Mutations in an antibody Fv against a DUF5615 domain-containing protein

The target was a bacterial DUF5615 domain-containing protein, with this sequence: MKIVIDESVSYGLAEILRKAGYVVISIADTSSAGKHDEEIFQTVTENNAILITRDYHFTNPLRFPPDKTGGIIYIRHGNLTSAEEIDLVQKFLSLHSYSGFSRRLVTLYKGRVKIR

The starting binder was an antibody Fv, with heavy (H:) and light (L:) chains each numbered sequentially: VH: QVQLVESGGGVVRPGRSLRLSCAASGFTFSKYAMNWVRQAPGKGLEWVAYINKDGDEKYYRDSVKGRFTISRDDSKNTLYLQMNSLRTEDTAVYYCAKGLGIRVYKDYTHYALDVWGLGTTVTVSS VL: DIVMTQSPLSLSVTPGEPASISCRSSQSLEVAPGAAGIDWYLQKPGHSPQLLIYLLDFRASGVPDRFSGSGSGTEYTLKISRVEAEDVGVYYCMQGYEFPYTFGQGTKLEIK

Predicted complex (target, then binder):
């Protein structure tokens, strides 16, 4: 299972996901501002990967339709510590099967989850 | 549209020099590593040289070290290959190729050759 | 230098049938579990090479999902689930694990 992260997520989260058996990558920022998000999304859709991000731009379904992806996991907490971010994502993945969030937008809040 | 166009190929005698150019368009050239790859007539692909995005890290295949120099001019969106002391075994089509950088967690960056030019032919013969 | 050895060097396939091309490296290309510094290219007759698969099993832009990469250690495979006429050409594996980058010898795919 492939996970694409953007540079907004913590280093420790990528390590945990890799140890859990995911192939975790990011596309090096080689574009002008704004086009990097499209490059990330293209990699995600072409490879049916899961996208994990703190960047709210990926919640726009007109630009970034979730049904083209293995799922978009948006972490909605701008001031989370690395440990809190890891805990939110690990808890979500332990409680939800891939089929339950594939092709969907997941919003992770402190204390709740929304799947759209 | 991302595009790479090579030029500067030709027919020369052994011991002479040529300078290849590769004009880039449709992407921010200064953000990408670049490569030269060659293909001798009827043969397979052979990687020749690499230059990183900053232009300060260069690698060459052993058979061209000391004779070829890869360089870039980001103000002109152009990659170069200066080929000195040419030999008959350097006869090939030369392609420039754009490096797609993929950061693989932890600190590994992989460069795939995601866009190739049309090639320019270099023939070295007596 | 890492040696990349392809097999077969020539392959004749009936349209609609699967094809498989192997590449063996002289050392491991693994960079992480499930990731390796190997790419696959197709050169169609009269054309420049084009990227098909990168970093073991990622499909490049516009590449059909009938193409897939797999492998680990020193053994890697490109599979085409159903060969089409447009798939004709020479297939190359390349290691991007360490300099100098090296290609396999190529595998020519033809239609029966």
């Amino acid at each position: 299972m492939k996970i694409v992260i953007d540079e907004s997520v913590s280093y420790g989260l990528a390590e945990i996901l890799r140890k859990a058996g995911y192939v975790v990558i990011s596309i090096a920022d080689t574009s002008s501002a704004g086009k990097h998000d499209e490059e990330i999304f293209q990699t995600v859709t072409e490879n049916n990967a899961i996208l994990i991000t703190r960047d709210y731009h990926f919640t726009n379904p007109l630009r970034f339709p979730p049904d083209k992806t293995g799922g978009i996991i948006y972490i909605r907490h701008g001031n989370l510590t690395s440990a809190e971010e890891i805990d939110l994502v690990q808890k979500f993945l332990s409680l939800h099967s891939y089929s339950g969030f594939s092709r969907r937008l997941v919003t992770l809040y402190k204390g709740r989850v929304k799947i759209r | 549209q991302v595009q790479l166009v090579e030029s500067g190929g030709g027919v020369v005698r052994p011991g002479r020099s040529l300078r290849l150019s590769c004009a880039a368009s449709g992407f921010t050239f200064s953000k990408y590593a670049m490569n030269w790859v060659r293909q001798a007539p009827g043969k397979g692909l052979e990687w020749v040289a690499y230059i990183n995005k900053d232009g300060d890290e260069k690698y060459y295949r052993d058979s061209v070290k000391g004779r070829f120099t890869i360089s870039r001019d980001d103000s002109k969106n152009t990659l170069y290959l200066q080929m000195n002391s040419l030999r008959t075994e350097d006869t090939a089509v030369y392609y420039c190729a754009k490096g797609l950088g993929i950061r693989v967690y932890k600190d590994y960056t992989h460069y795939a050759l995601d866009v190739w030019g049309l090639g320019t032919t270099v023939t070295v013969s007596s | 230098d890492i040696v990349m050895t392809q097999s077969p060097l020539s392959l004749s396939v009936t349209p609609g049938e699967p094809a498989s091309i192997s590449c063996r490296s002289s050392q491991s290309l693994e960079v992480a579990p499930g990731a390796a510094g190997i790419d696959w290219y197709l050169q169609k007759p009269g054309h420049s090479p084009q990227l098909l698969i990168y970093l073991l099993d990622f499909r490049a832009s516009g590449v059909p999902d009938r193409f897939s990469g797999s492998g680990s250690g020193t053994e890697y495979t490109l599979k085409i689930s159903r060969v089409e006429a447009e798939d004709v050409g020479v297939y190359y594996c390349m290691q991007g694990y360490e300099f100098p980058y090296t290609f396999g010898q190529g595998t020519k795919l033809e239609i029966k």

All structures and effects described here were predicted by computer models, and none was tested experimentally.

Trial 1 changed P to W at position L:33, in CDR-L1. Its predicted affinity stayed about level with the running best, then the starting design. The proline had only grazed target V23, whereas the tryptophan lay against target G21. Glycine has no side chain, so a flat ring can rest close to its backbone, but this added contact brought no clear benefit. The mutation was not kept.

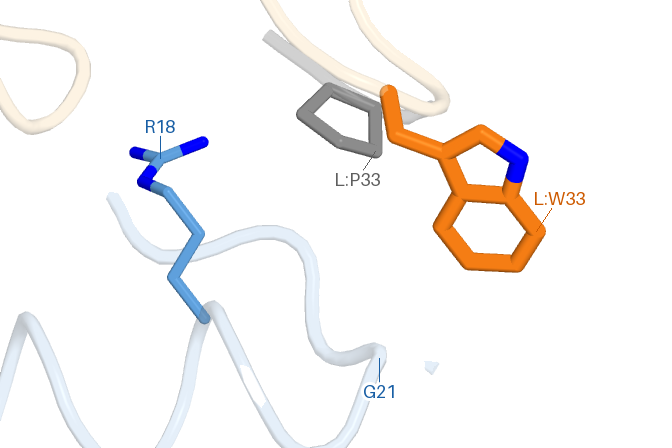
P to W at position L:33 is shown with the old side chain in gray, the new one in orange, and target R18 and G21 in blue. Only one of the repeated predictions is pictured each time, with dashes for its possible hydrogen bonds; a bond that most other predictions lack is treated as absent in the text.

Trial 2 combined K to L at position H:31, in CDR-H1, with A to E at position L:32, in CDR-L1. The affinity computed for the pair roughly equalled that of the running best. H:K31 had brushed target D29, T30 and S31, and the leucine brushed only S31. The glutamate turned a faint contact with target R18 into a salt bridge, while H:Y105 lost its packing against target A14. Opposite charges give up favorable contact with water when they pair, which may have limited the gain, though the two mutations could also have offset each other. Neither was carried forward.

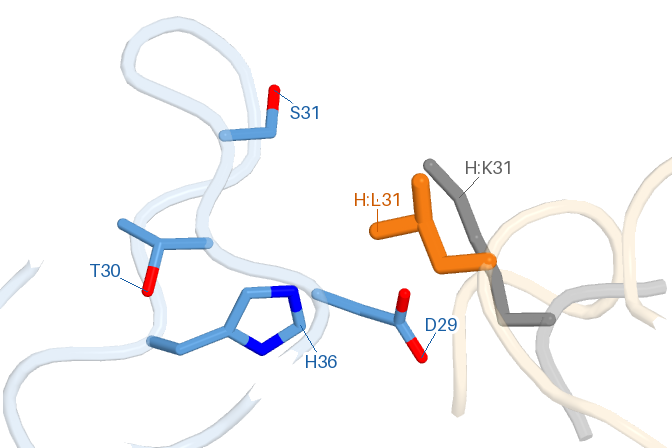
K to L at position H:31 is shown with target D29, T30, S31 and H36.

Trial 3 changed F to W at position L:58, in CDR-L2. Predicted binding went up relative to the running best. The phenylalanine had sat against target K2, V23 and I25, in strands, and N47, in a helix. Tryptophan kept K2, I25 and N47, gave up V23, and reached V4 and T43. Its larger ring system probably filled the space between strands and helix more fully, burying more nonpolar surface. Elsewhere, the backbone of H:V104 gained a hydrogen bond to target R18, and H:Y105 lost its packing against target A14. This variant became the running best.

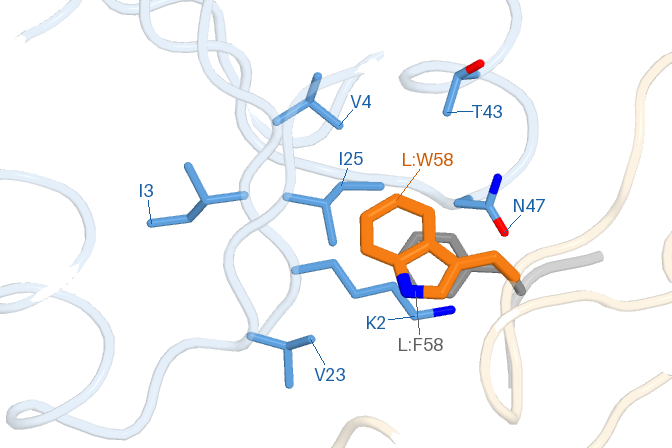
F to W at position L:58 is shown with target K2, I3, V4, V23, I25, T43 and N47.

Trial 4 changed T to V at position H:28, in CDR-H1. In this variant, the modelled interaction with the target was essentially unaffected. The threonine had made a glancing contact with target S31, and valine made an equally light one with T30, while H:Y32 gained a hydrogen bond to that same target residue. Valine resembles threonine in shape but lacks its hydroxyl, so the hydroxyl seemed to contribute little at this stage. Threonine was retained.

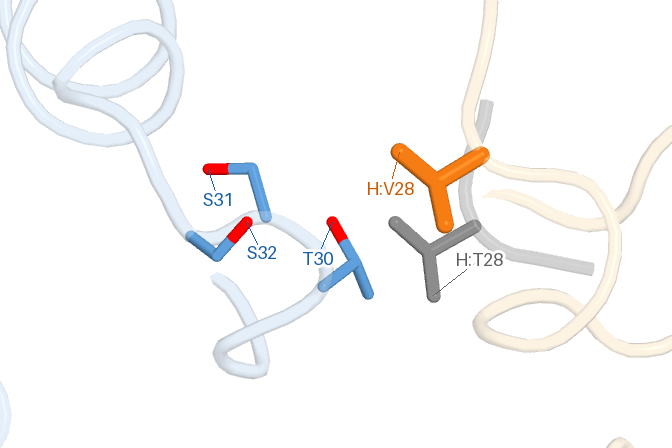
T to V at position H:28 is shown with target T30, S31 and S32.

Trial 5 changed S to T at position L:61, in CDR-L2. The prediction was that this mutation would leave binding largely untouched. Serine had formed a hydrogen bond to Q42 on a target helix, whereas threonine only skimmed Q42 and E46. Packing was also lost between H:Y105 and target R18, and between H:K106 and target Y11. The serine's bond therefore appeared dispensable, perhaps because water could take its place. The running best stayed the same.

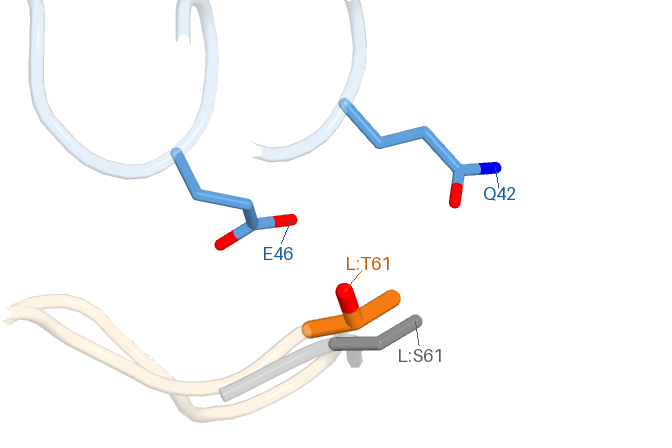
S to T at position L:61 is shown with target Q42 and E46.

Trial 6 changed W to Y at position L:58. Its predicted affinity was greatly diminished versus the running best. Tryptophan had nestled among target K2, V4, I25, T43 and N47, but the tyrosine variant could not be placed reliably on the target, so its contacts were unknown. Smaller size alone was an unlikely explanation, since phenylalanine had been accommodated here. One possibility was that tyrosine's hydroxyl would be buried near nonpolar side chains without a hydrogen-bonding partner. L:W58 was kept.

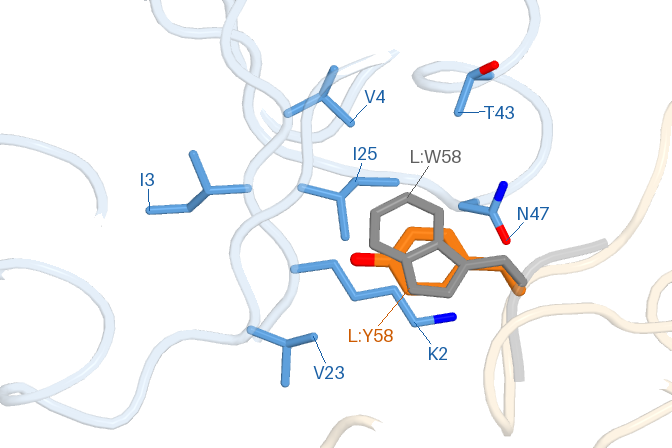
W to Y at position L:58 is shown with target K2, I3, V4, V23, I25, T43 and N47.

Trial 7 changed D to Q at position L:57, in CDR-L2. The affinity predicted with glutamine about matched that of the running best. Aspartate had held target K2 through both a backbone hydrogen bond and a salt bridge. The neutral glutamine preserved the backbone bond and exchanged the salt bridge for packing against target K2 and V23. In addition, L:A32 settled against target R18 and L:W58 against target V23, while H:Y105 lost its packing with target R18. The negative charge was apparently not essential, possibly because the new packing compensated. The mutation was not adopted.

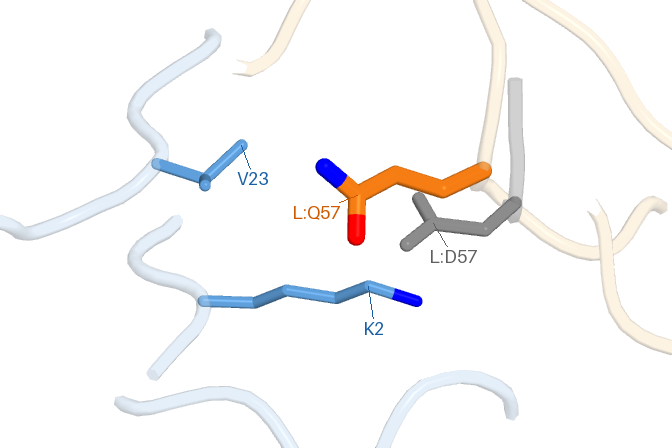
D to Q at position L:57 is shown with target K2 and V23.

Trial 8 changed S to R at position L:61. Computed binding was about flat against the running best. Arginine lay against target Q42 in place of the serine's hydrogen bond, and H:Y32 gained a hydrogen bond to target T30. Serine, threonine and a long, positively charged arginine had now all fared similarly, suggesting a position with room to spare and little preference among polar side chains. Serine remained.

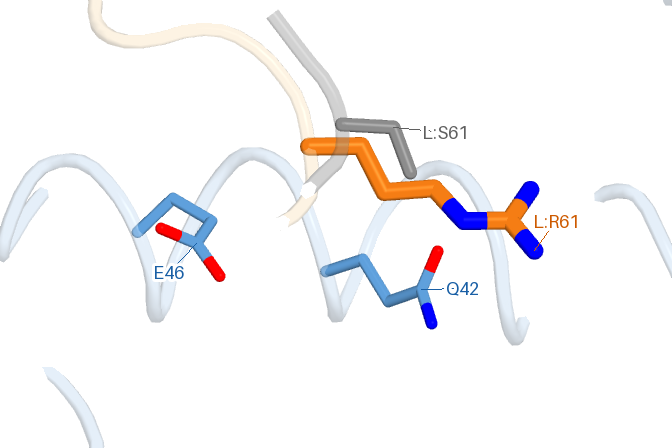
S to R at position L:61 is shown with target Q42 and E46.

Trial 9 changed W to E at position L:58. In this variant, interaction with the target was predicted to be strongly disfavored. No trustworthy bound arrangement emerged, so the explanation had to come from the tryptophan's surroundings. Glutamate might have paired with target K2, but it would also have removed the broad ring and brought a charge toward the nonpolar target residues V4 and I25. Like the tyrosine result, this suggested a site that poorly tolerated a polar side-chain tip. The running best kept tryptophan.

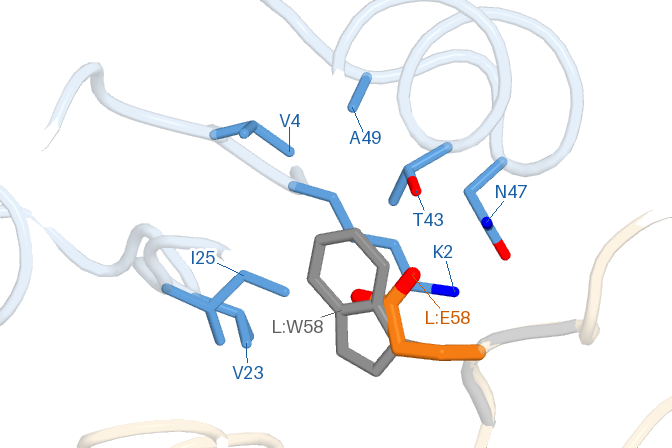
W to E at position L:58 is shown with the variant laid onto the earlier design's pose, beside target K2, V4, V23, I25, T43, N47 and A49.

Trial 10 changed Y to A at position H:32, in CDR-H1. The prediction was that this mutation would greatly improve binding. In the running best, tyrosine had pressed against target D29 and T30 and hydrogen-bonded to the backbone of D29, T30 and S31. Alanine scarcely reached S31. However, H:F27 now packed against target S31, and H:T28 formed a backbone-to-backbone hydrogen bond with it. Removing the bulky ring probably let the neighboring stretch of CDR-H1 approach this target loop: a side chain can make contacts of its own and still obstruct a better fit. This variant, carrying H:A32 and L:W58, became the running best.

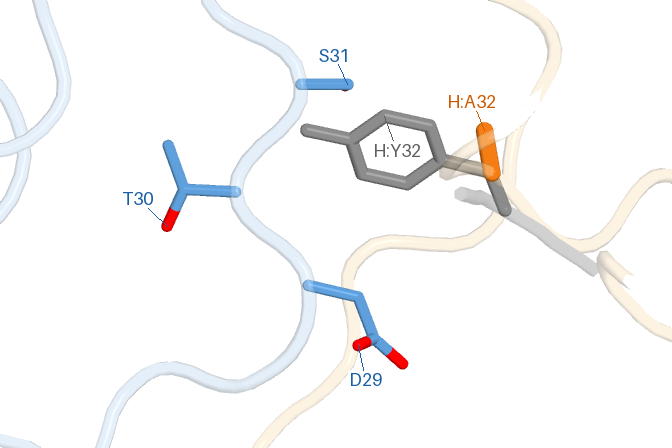
Y to A at position H:32 is shown with target D29, T30 and S31.

Trial 11 combined Y to N at position L:54, in the framework, with R to L at position L:59, in CDR-L2. Its predicted affinity was diminished versus the running best. L:Y54 had lightly touched target T43 and N47, whereas asparagine made no lasting contact. Leucine retained the backbone hydrogen bond to target N47 but, having no side-chain donor, lost arginine's bond to the backbone of target E46. Both mutations reduced contact with the same helix, and either or both could have been responsible. They were discarded.

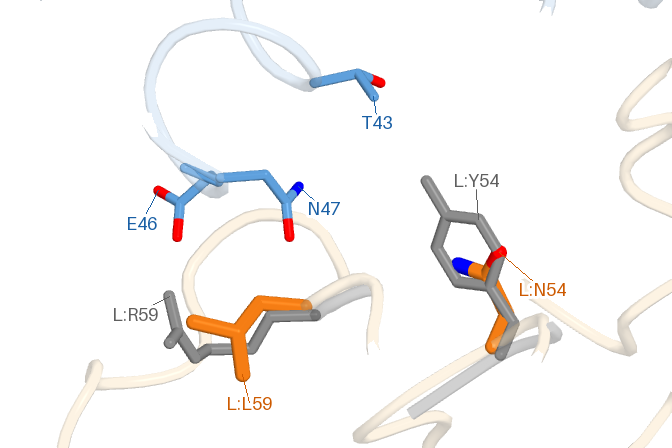
R to L at position L:59 and Y to N at position L:54 are shown with target T43, E46 and N47.

Trial 12 combined T to Y at position H:28 with Y to Q at position H:105, in CDR-H3. The affinity expected from the pair was close to that of the running best. H:Y28 preserved the backbone-to-backbone bond with target S31 and extended the packing from S31 to S32 and A33. Meanwhile, H:Y105 had rested against target E15 and R18, and glutamine merely grazed R18. A gain at one site may have balanced a loss at the other, or both effects may have been small. Neither mutation was kept.

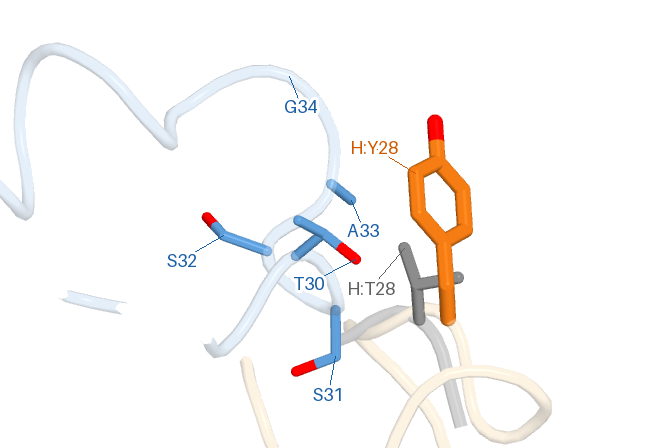
T to Y at position H:28 is shown with target T30, S31, S32, A33 and G34.

Trial 13 combined K to G at position H:106, in CDR-H3, with G to L at position L:96, in CDR-L3. Predicted binding rose relative to the running best. The lysine had brushed target Y11, and glycine instead brushed target E15 and R18. Position L:96 had no persistent target contact before or after. Elsewhere, H:Y105 gained packing against target I5, and H:T28 moved its backbone-to-backbone bond from target S31 to T30 while adding a side-chain bond to the S31 backbone. H:F27 lost its packing with target S31, and H:V104 its bond to target R18. The mutated residues' own contacts did not explain the result. Glycine may have freed CDR-H3 to settle differently, or leucine may have altered packing within the antibody, but neither was tested alone. Both entered the running best.

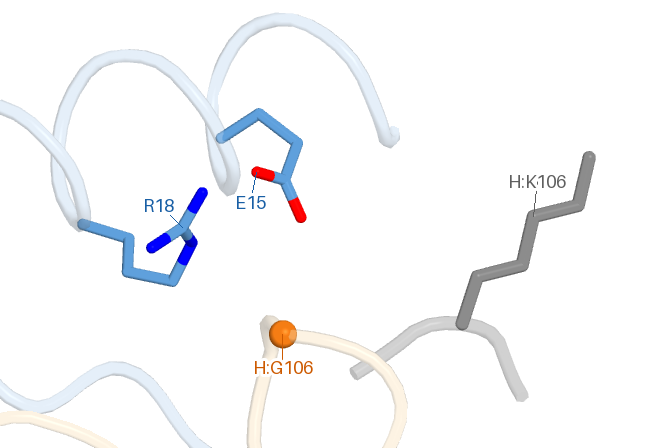
K to G at position H:106 is shown with the old binder laid onto the new pose, beside target E15 and R18.

Trial 14 changed F to S at position H:27, in CDR-H1. In this variant, the modelled interaction with the target was disfavored. Phenylalanine had made only marginal contact with target T30, and serine made no stable contact. Yet H:T28 lost its backbone-to-backbone bond with target T30, and L:W58 lost its packing against target A49. The ring may have supported the shape of CDR-H1 in a way that a small polar residue could not. Phenylalanine was retained.

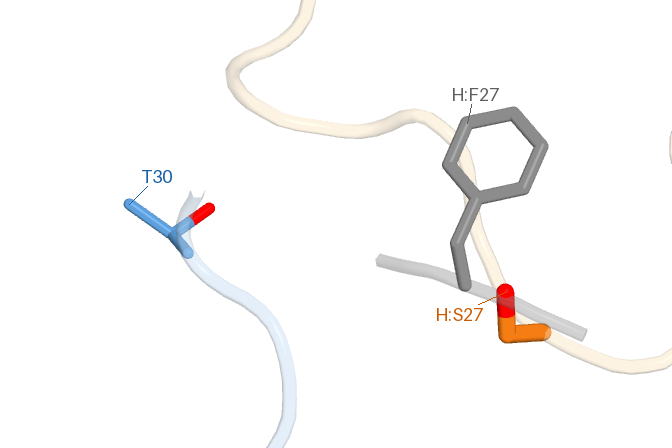
F to S at position H:27 is shown with target T30.

The best design overall came from trial 13 and carried F to W at position L:58, Y to A at position H:32, K to G at position H:106 and G to L at position L:96. It was predicted to bind far better than the starting design, and its interface was modelled with confidence.

Its sequence was: VH: QVQLVESGGGVVRPGRSLRLSCAASGFTFSKAAMNWVRQAPGKGLEWVAYINKDGDEKYYRDSVKGRFTISRDDSKNTLYLQMNSLRTEDTAVYYCAKGLGIRVYGDYTHYALDVWGLGTTVTVSS VL: DIVMTQSPLSLSVTPGEPASISCRSSQSLEVAPGAAGIDWYLQKPGHSPQLLIYLLDWRASGVPDRFSGSGSGTEYTLKISRVEAEDVGVYYCMQLYEFPYTFGQGTKLEIK

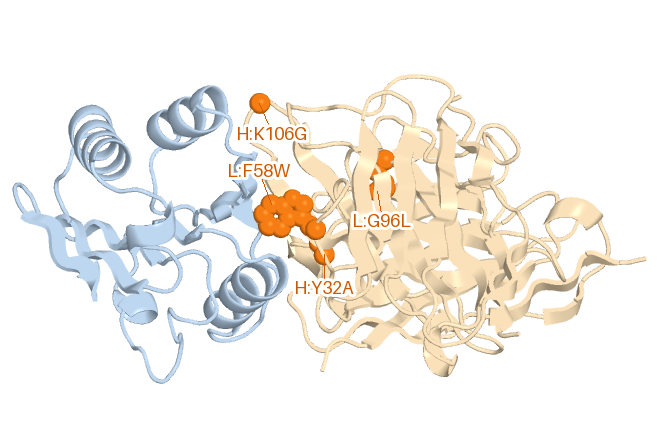
The whole final complex is shown with the target in pale blue, the binder in pale orange, and the side chains that differ from the start as orange spheres.

On the light chain, the predictions favored a large, mostly nonpolar aromatic at L:58, with tryptophan spanning the target's strands and neighboring helix. Phenylalanine did less well, and tyrosine and glutamate were the residues to avoid. Beside it, L:D57 held target K2, and L:R59 bonded to target E46 and N47. Glutamine was tolerated at L:57, as were threonine and arginine at L:61, but replacing L:Y54 and L:R59 together was costly.

On the heavy chain, the favored design used the backbones of H:G101, H:R103 and H:Y105 to pair with target A28, S26 and V24, respectively. H:I102 and H:Y105 supplied hydrophobic packing around target I25, although neither side chain was tested alone. H:G106 and L:L96 were favored as a pair. At the target loop containing T30 and S31, the predictions favored keeping the ring of H:F27, avoiding a bulky tyrosine at H:32, and using a small alanine there, which appeared to let the backbone of H:T28 reach the target.